# Mutations at the interface between a minibinder and an OsmC-like protein

The target was an OsmC-like protein from Sulfuracidifex.

Target sequence: MKLTLVLKGDKEPEVDFGGVIRSLMDMYQQGPLFAFMVSIPHCMFVMTKQVCFMNDLKPSLVKVESTFVIDDEKKRNEGKTVIQKVVVSIELQGLSLDQTKKVVDEVKEDCPVYNSFPEKIEIVPHS

Starting minibinder sequence: NREEVLDALIFAMGLLHDELDDLEDMAKKLKNKKLKKRLMKLVDDMREQREAVKDEVDSSNEKELKKFLIKIERMLAAVNKGISEALAN

Structure prediction before any mutation:
Amino acid sequence: MKLTLVLKGDKEPEVDFGGVIRSLMDMYQQGPLFAFMVSIPHCMFVMTKQVCFMNDLKPSLVKVESTFVIDDEKKRNEGKTVIQKVVVSIELQGLSLDQTKKVVDEVKEDCPVYNSFPEKIEIVPHS
Amino acid sequence: NREEVLDALIFAMGLLHDELDDLEDMAKKLKNKKLKKRLMKLVDDMREQREAVKDEVDSSNEKELKKFLIKIERMLAAVNKGISEALAN
Repeated sequence: MKLTLVLKGDKEPEVDFGGVIRSLMDMYQQGPLFAFMVSIPHCMFVMTKQVCFMNDLKPSLVKVESTFVIDDEKKRNEGKTVIQKVVVSIELQGLSLDQTKKVVDEVKEDCPVYNSFPEKIEIVPHS
Repeated sequence: NREEVLDALIFAMGLLHDELDDLEDMAKKLKNKKLKKRLMKLVDDMREQREAVKDEVDSSNEKELKKFLIKIERMLAAVNKGISEALAN
């Protein structure tokens, strides 16, 4: 099973999950697992905006998409919810692919969420 | 698409199932009889609603599944608030 959270916006991003839009706070209120899941693209969104600001880059839209690969076998056999992999896609409208790659590289250096785990979250630039 | 919202709904319903079990176990240990009664009723009501959604999932289109997802997410928020109330007592 793959689950996707899409964060996009300017000042306060909204969360698209299952094609339904809600606030960040609504996601954080749905319990610790959803709070953990949404915190990943939320942290990436904030870091991406900070990196853009420090480099004088002004994307017209910041979009962060996190895909969570769930271990279906552990859920089926043991009743355990395990996230096997997280892939983050960062899109910066109004920037070139080369500019987006440089932002992503700097996010990878600076983001505590990206750097906190032995098996790193995959971050891909998207144009 | 329907598959994406269906996966989201199935995942959320699974979490709700597990958290309802946790809330029930906690509520059974409460000494506050008024809070215990209210939380046990919440669990029973939410289980019934979750089962009603489960029974209709296979016959639902994408738009109906989105409405169910909203409903399940609201129930998750209510159950997590109930868990917090139980922990405070």

Every structure and binding outcome described here was predicted from modelled complexes, and none was measured.

## Helices 1 and 3 of the binder

The first round tested D7I+A12Q, a large predicted regression from the starting design, which remained the current lead. On binder helix 1, Ile7 lay against the target's Met1 as Asp7 had. Ala12 had only grazed target Phe34, whereas Gln12 packed against Phe17 and Phe34 and hydrogen-bonded to Gln30. Meanwhile, binder Val5, Ile10 and Phe11 lost contact with target Gly18, Met1 and Met37, respectively, suggesting that the added bulk had displaced the helix.

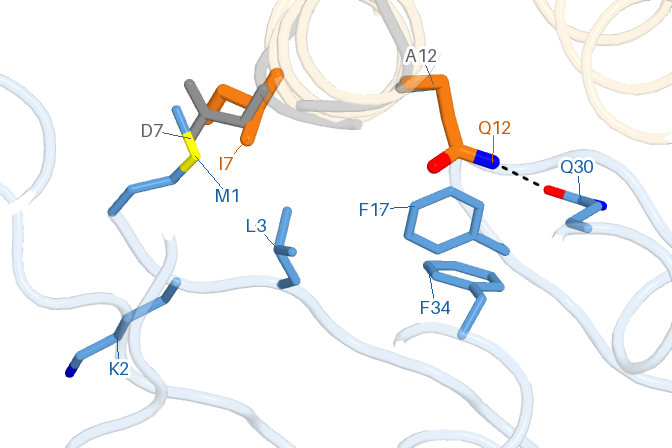
D7I+A12Q near target Met1, Phe17, Gln30 and Phe34, with old side chains in gray, new ones in orange and target residues in blue. Throughout, dashed lines are the polar contacts of just the one model drawn; some don't hold up in repeat predictions, and the text doesn't count them.

With L69E+E73K in round 2, predicted binding dropped sharply. On binder helix 3, Leu69 had covered the target's Phe17 and Val20, while Glu73 had formed a salt bridge with Arg22 and a hydrogen bond with Gln30. The variant could not be docked with confidence. Placing a charge on a hydrophobic patch and reversing another beside an arginine were both plausible causes.

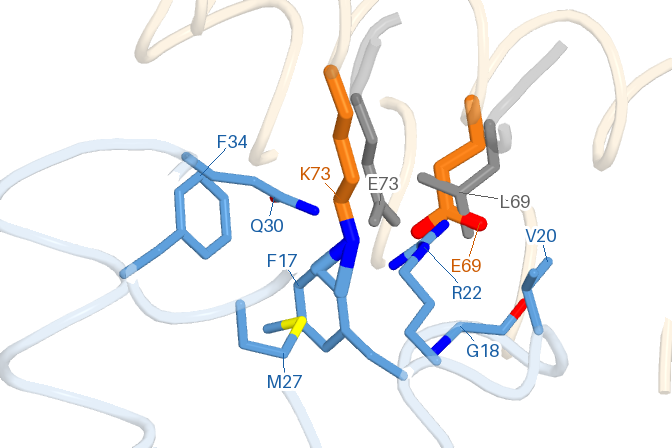
L69E+E73K near target Phe17, Val20, Arg22 and Gln30.

The computed outcome of E48S+N80D, in round 3, was negative for binding. Binder position 48, on helix 2, made no stable contact as either residue. Asn80, on helix 3, had hydrogen-bonded to the backbone of target Gln30, but Asp80 only brushed Gln29, Gly31 and Pro32. Aspartate lacks the amide's hydrogen-bond donor, making N80D the likelier cause, although it was not tested alone.

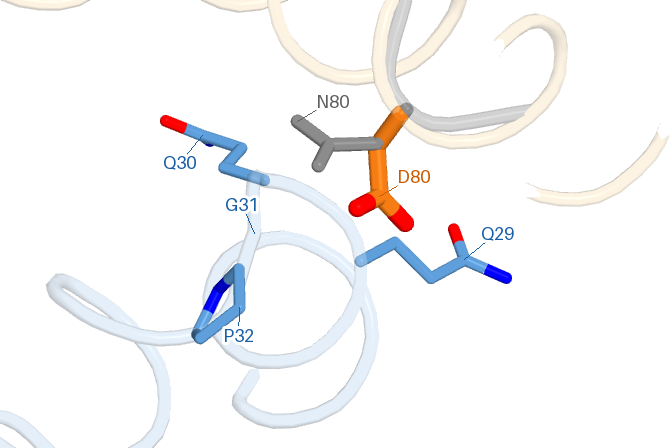
N80D beside target Gln29, Gln30, Gly31 and Pro32.

In round 4, the A8L+N80E variant was predicted to lose much of the current lead's binding strength. Binder Ala8 had sat against target Phe17, where leucine may have been too large, and Glu80 again replaced an amide with an acid. No reliable arrangement of the complex emerged to distinguish these explanations.

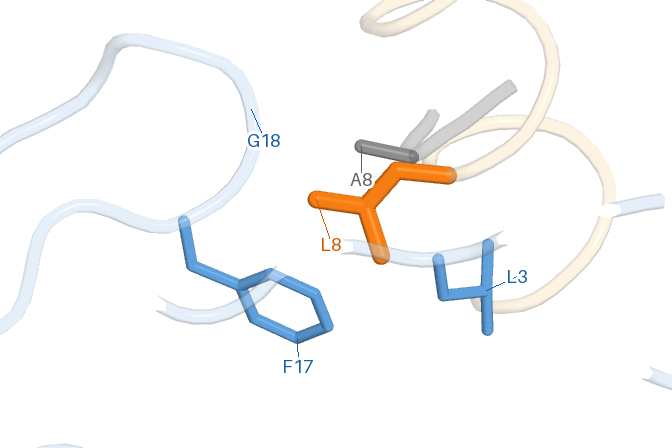
A8L near target Leu3, Phe17 and Gly18.

Round 5 evaluated D18E+E73Y, which severely hurt predicted binding. Both binder positions had made salt bridges, Asp18 on helix 1 with target Lys75 and Glu73 with target Arg22. Glu18 kept the charge on a longer side chain, whereas Tyr73 replaced it with a neutral ring. The variant's placement was too uncertain for its contacts to be interpreted.

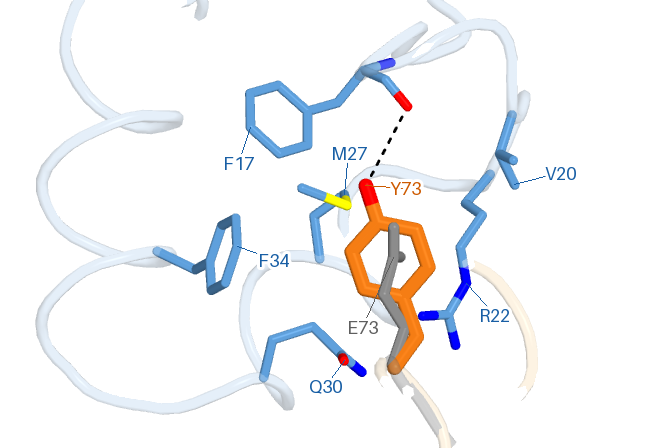
E73Y near target Phe17, Arg22, Gln30 and Phe34.

Under E73A+N80Q, in round 6, the interface was expected to become much weaker. Binder Ala73 scarcely reached target Arg22 and Gln30, giving up the salt bridge and hydrogen bond. Gln80 rested on target Gly31 without the backbone hydrogen bond of Asn80, suggesting that the reach of the amide mattered as well as its chemistry.

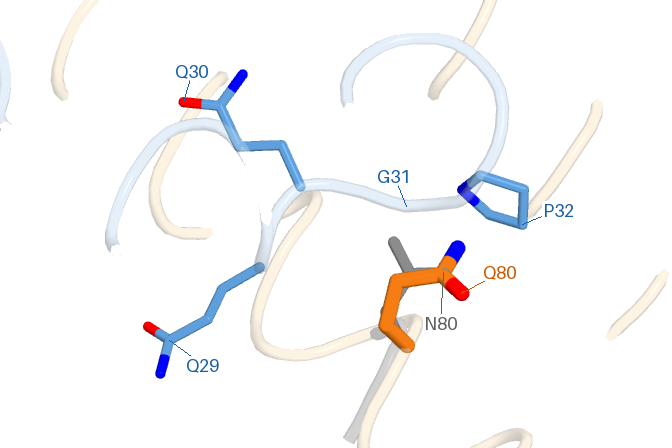
N80Q beside target Gln29, Gln30, Gly31 and Pro32.

## Around the target's Gln30 and Phe34

Round 7 introduced V5K+L76M, a large computed regression from the current lead. Binder Val5 had packed against the loop residue Gly18 of the target, while Lys5 only skimmed Gly18 and Gly19. On helix 3, Leu76 had touched both target Gln30 and Phe34, and Met76 retained only Phe34. Looser packing at either site may have outweighed a new contact between binder Leu69 and target Gly18.

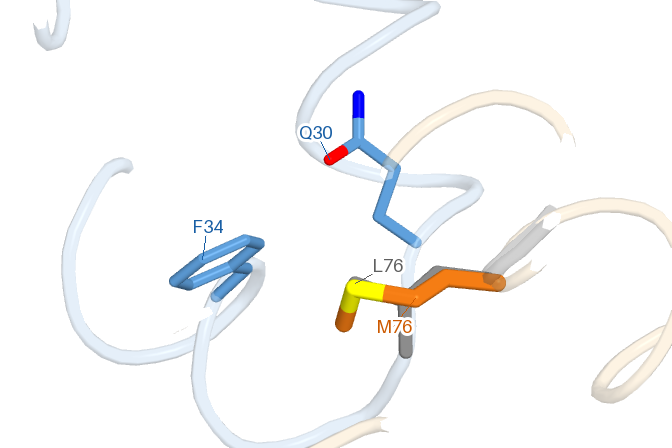
L76M beside target Gln30 and Phe34.

Predicted binding fell steeply with L15W+E73K in round 8. On binder helix 1, Trp15 contacted the target's Leu33 and Phe34 just as Leu15 had. Lys73 lay against target Phe17 and Gln30 but made neither of the glutamate's polar interactions, and binder Arg74 came close to target Arg22. The exchange of attraction for likely repulsion offered an explanation, though the tryptophan could also have contributed.

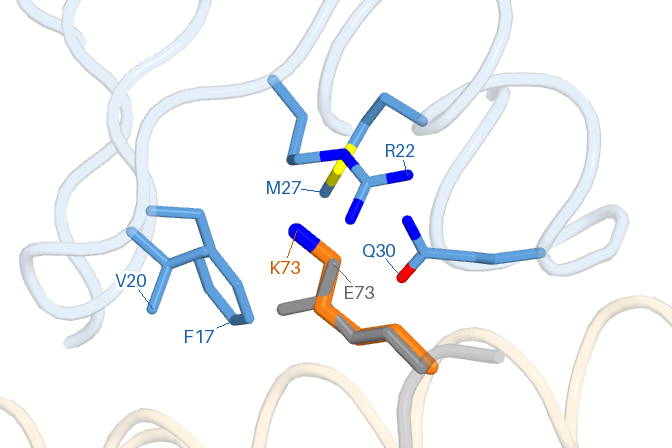
E73K near target Phe17, Val20, Arg22 and Gln30.

For V5A+L76N, in round 9, the computed outcome was positive for binding, and this variant became the current lead. Binder Ala5 made only glancing contact with target Gly18. Asn76 gave up the leucine's contact with target Phe34 but stayed against Gln30 and added a hydrogen bond to it, so a small amide may have suited this polar neighbour better. Neither mutation could be credited separately. The gain came even though binder Phe11 lost target Met1 and Ile70, and binder Leu15 lost target Leu33.

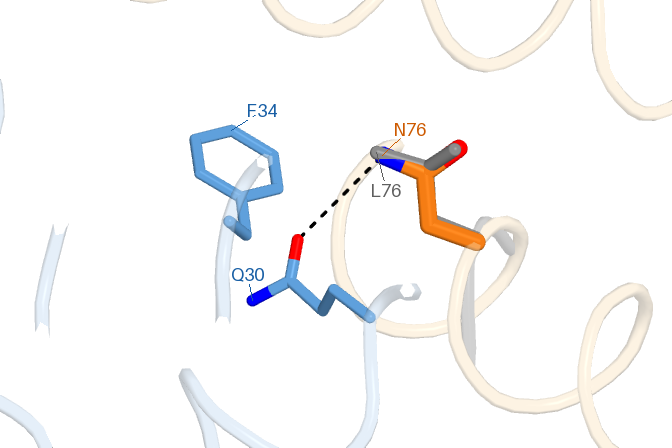
L76N beside target Gln30 and Phe34.

In round 10, the L69R+A77G variant lost a great deal of predicted strength against the new lead. Binder Leu69 had packed against target Phe17, Gly18 and Val20, while Ala77 had lightly touched Gln29 and Gln30. No dependable bound structure was obtained. Arginine may have been a poor match for the hydrophobic patch, and glycine may have destabilised helix 3.

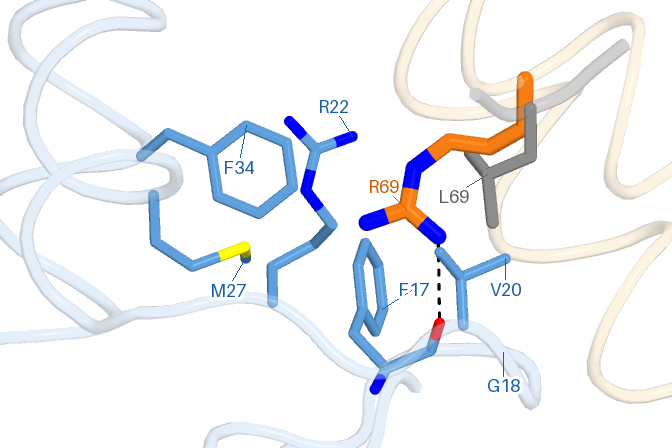
L69R near target Phe17, Gly18, Val20 and Arg22.

Round 11 assessed D7S+N80D, which greatly hurt modelled binding. Binder Asp7 had contacted target Met1, and Asn80 had bonded to the Gln30 backbone. The variant had no well-defined position on the target. Removal of the amide donor was consistent with round 3, but the contribution of Ser7 remained unknown.

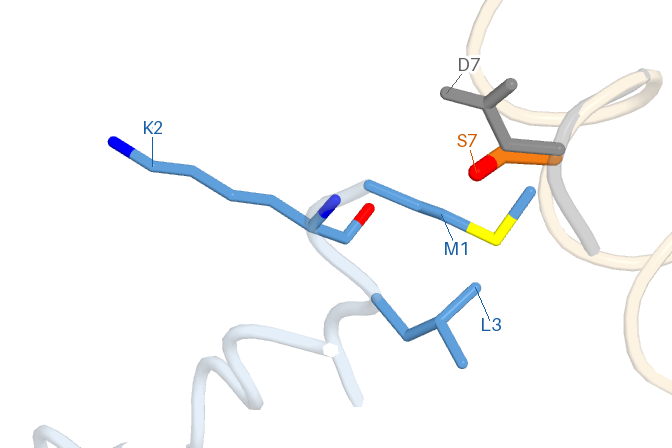
D7S near target Met1, Lys2 and Leu3, with the variant superimposed on the earlier design's pose.

Under L15N+E19Q, in round 12, the interface was predicted to become stronger, and both mutations joined V5A+L76N in the current lead. Binder Asn15 kept the leucine's contact with target Phe34 and added a hydrogen bond to the Gln30 backbone. One helical turn along, Glu19 had hardly touched target Gln30 and Gly31, whereas Gln19 also bonded to that backbone. Amides can donate hydrogen bonds to a backbone carbonyl, which leucine and charged glutamate cannot, and this probably favoured the pair.

The surrounding contacts shifted as well. Binder Phe11 regained target Met1 and Ile70, and Ala77 settled against target Gln29, while binder Asn76 and Asn80 lost their hydrogen bonds to Gln30.

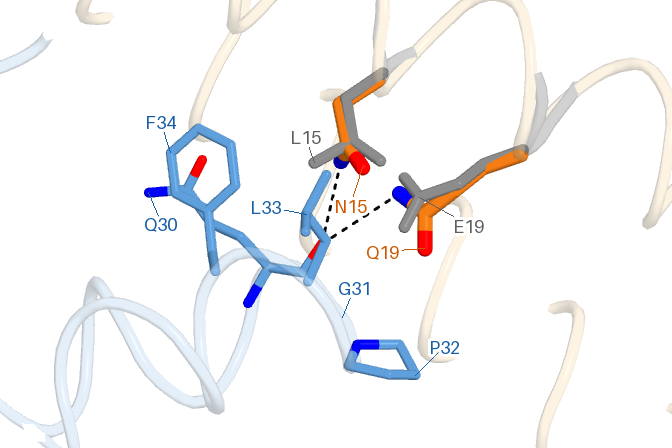
L15N+E19Q beside target Gln30, Gly31, Leu33 and Phe34.

## The Met1 and Phe17 strands and the adjoining surface

Round 13 examined D7W+Q19Y, a large predicted regression from the current lead. Binder Trp7 packed against target Met1, which Asp7 now only grazed, but binder Ile10 and Phe11 lost Met1, and Phe11 also lost target Ile70. Tyr19 leaned on target Gly31 without the glutamine's backbone hydrogen bond. The rings appeared to gain local contact at the expense of more useful interactions.

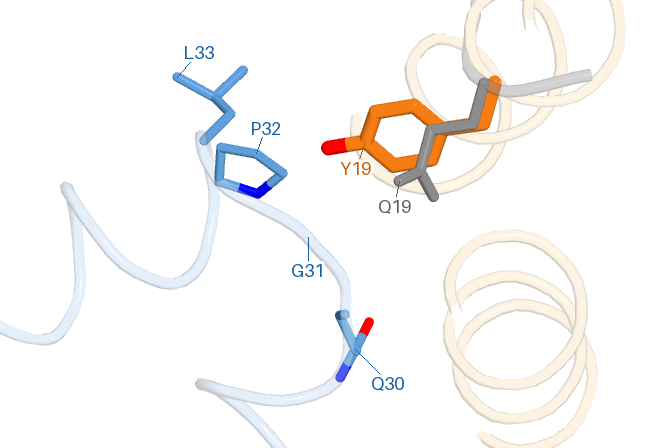
Q19Y beside target Gln30, Gly31, Pro32 and Leu33.

Given E4F+F11Y in round 14, computed binding declined steeply. Binder position 4 remained at the margin of target Gly18. Phe11 had occupied a largely hydrophobic site formed by the target's Met1, Leu3, Leu33, Phe34, Met37, Ile70 and Thr81, and Tyr11 lost Met1, Leu33 and Ile70. Binder Ile10 also left Met1, and the salt bridge from binder Asp18 to target Lys75 disappeared. The added hydroxyl probably fitted this site poorly, although F11Y was not isolated.

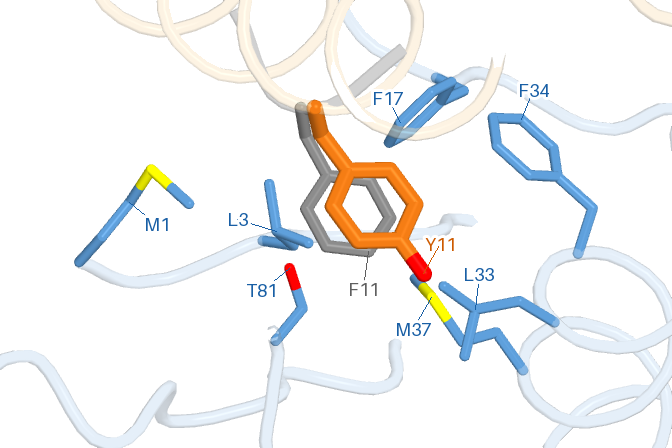
F11Y among target Met1, Leu3, Leu33, Phe34, Met37 and Thr81.

The computed outcome of A12D+A77L, in round 15, was strongly negative for binding. Binder Asp12 pressed against target Phe34, which alanine had only brushed, and Leu77 met the same target Gln29 as Ala77. Binder Asn15 lost its bond to the Gln30 backbone. As in round 1, a larger polar residue at position 12 may have disturbed the seating of helix 1.

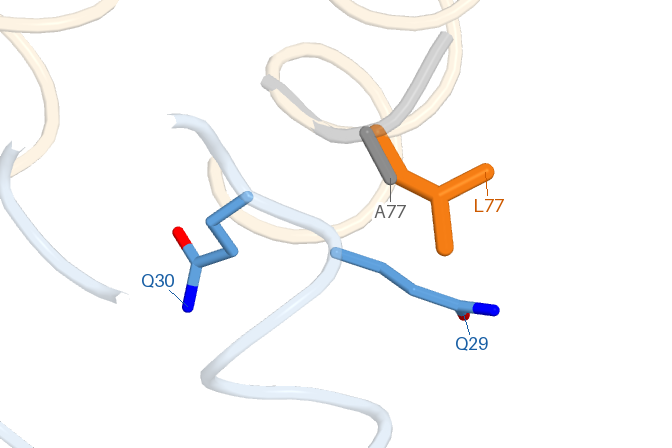
A77L beside target Gln29 and Gln30.

In round 16, the K66R+L69K variant was predicted to interact far more weakly than the current lead. On binder helix 3, Arg66 preserved the lysine's contacts with target Gly19 and Val20. Lys69 still lay against target Phe17 and Val20 and added a hydrogen bond to the Phe17 backbone, but lost Gly18. These modest changes did not explain so large a decline, though partly burying a charge may have been costly.

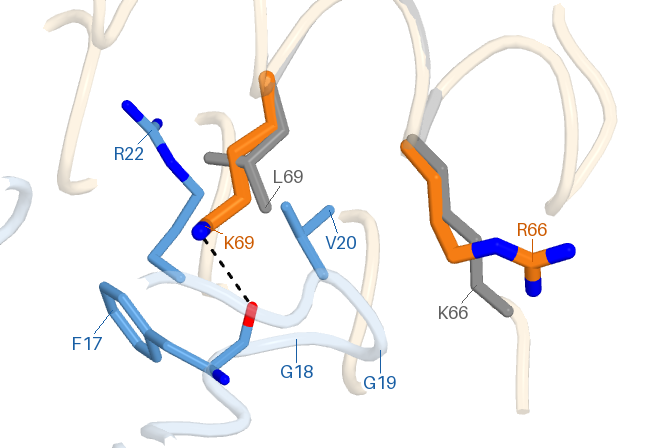
K66R+L69K along target Phe17, Gly18, Gly19 and Val20.

Round 17 evaluated A8S+E73K, which hurt predicted binding severely. Binder Ser8 stayed against target Phe17 and gained a hydrogen bond to the Gly18 backbone. Lys73 found a salt bridge with target Asp26, but lost the one with Arg22 and the hydrogen bond to Gln30. Binder Arg74 again approached target Arg22, and Phe11 lost target Met1. The new polar bonds apparently did not compensate.

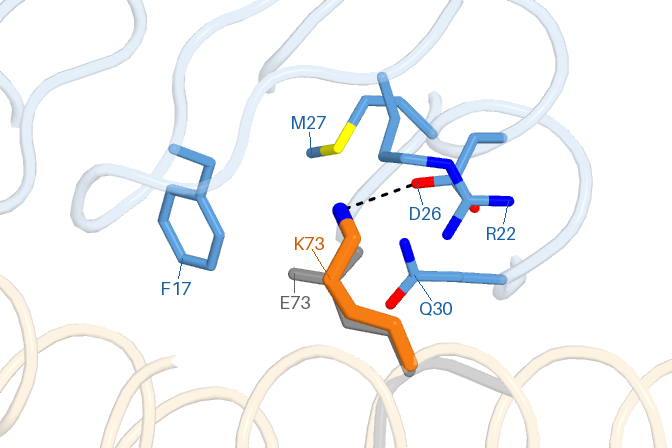
E73K near target Arg22, Asp26 and Gln30.

## What the target asks of a binder

The best design was the product of round 12, carrying V5A+L15N+E19Q+L76N. Its interface was modelled with confidence, and its predicted binding was far better than that of the starting design.

Final minibinder sequence: NREEALDALIFAMGNLHDQLDDLEDMAKKLKNKKLKKRLMKLVDDMREQREAVKDEVDSSNEKELKKFLIKIERMNAAVNKGISEALAN

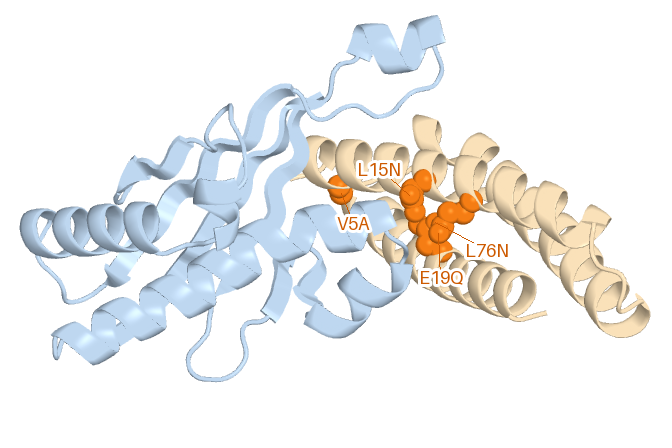
The whole final complex, with the target in pale blue, the binder in pale orange and side chains that differ from the start as orange spheres.

Because mutations were always tested in pairs, the preferences of single positions remained inferences. The predictions favoured a hydrophobic anchor at binder Phe11, lodged among target Met1, Leu3, Leu33, Phe34, Met37 and Ile70, with binder Ile10 alongside. Binder Leu69 covered a second patch at target Phe17 and Val20, supported by binder Lys66 and Ile70. Acidic side chains suited binder positions 73 and 18, opposite target Arg22 and Lys75.

Around target Gln29 to Gly31, the predictions favoured neutral amides. Binder Asn15 and Gln19 bonded to the Gln30 backbone, Asn76 packed against Gln30, and Asn80 bonded to the Gln29 backbone in the final model. Alanine was the preferred residue among those tried at binder positions 5, 8, 12 and 77.

The changes to avoid, on these predictions, were a charge at binder position 69, loss of the glutamate at 73, an acid or a longer amide at 80, a hydroxyl on the ring at 11, and larger side chains at 8 and 12. Added contacts were a poor guide when they displaced the anchor or a salt bridge, and the models favoured keeping those interactions while supplying hydrogen-bond donors to the backbone around target Gln30.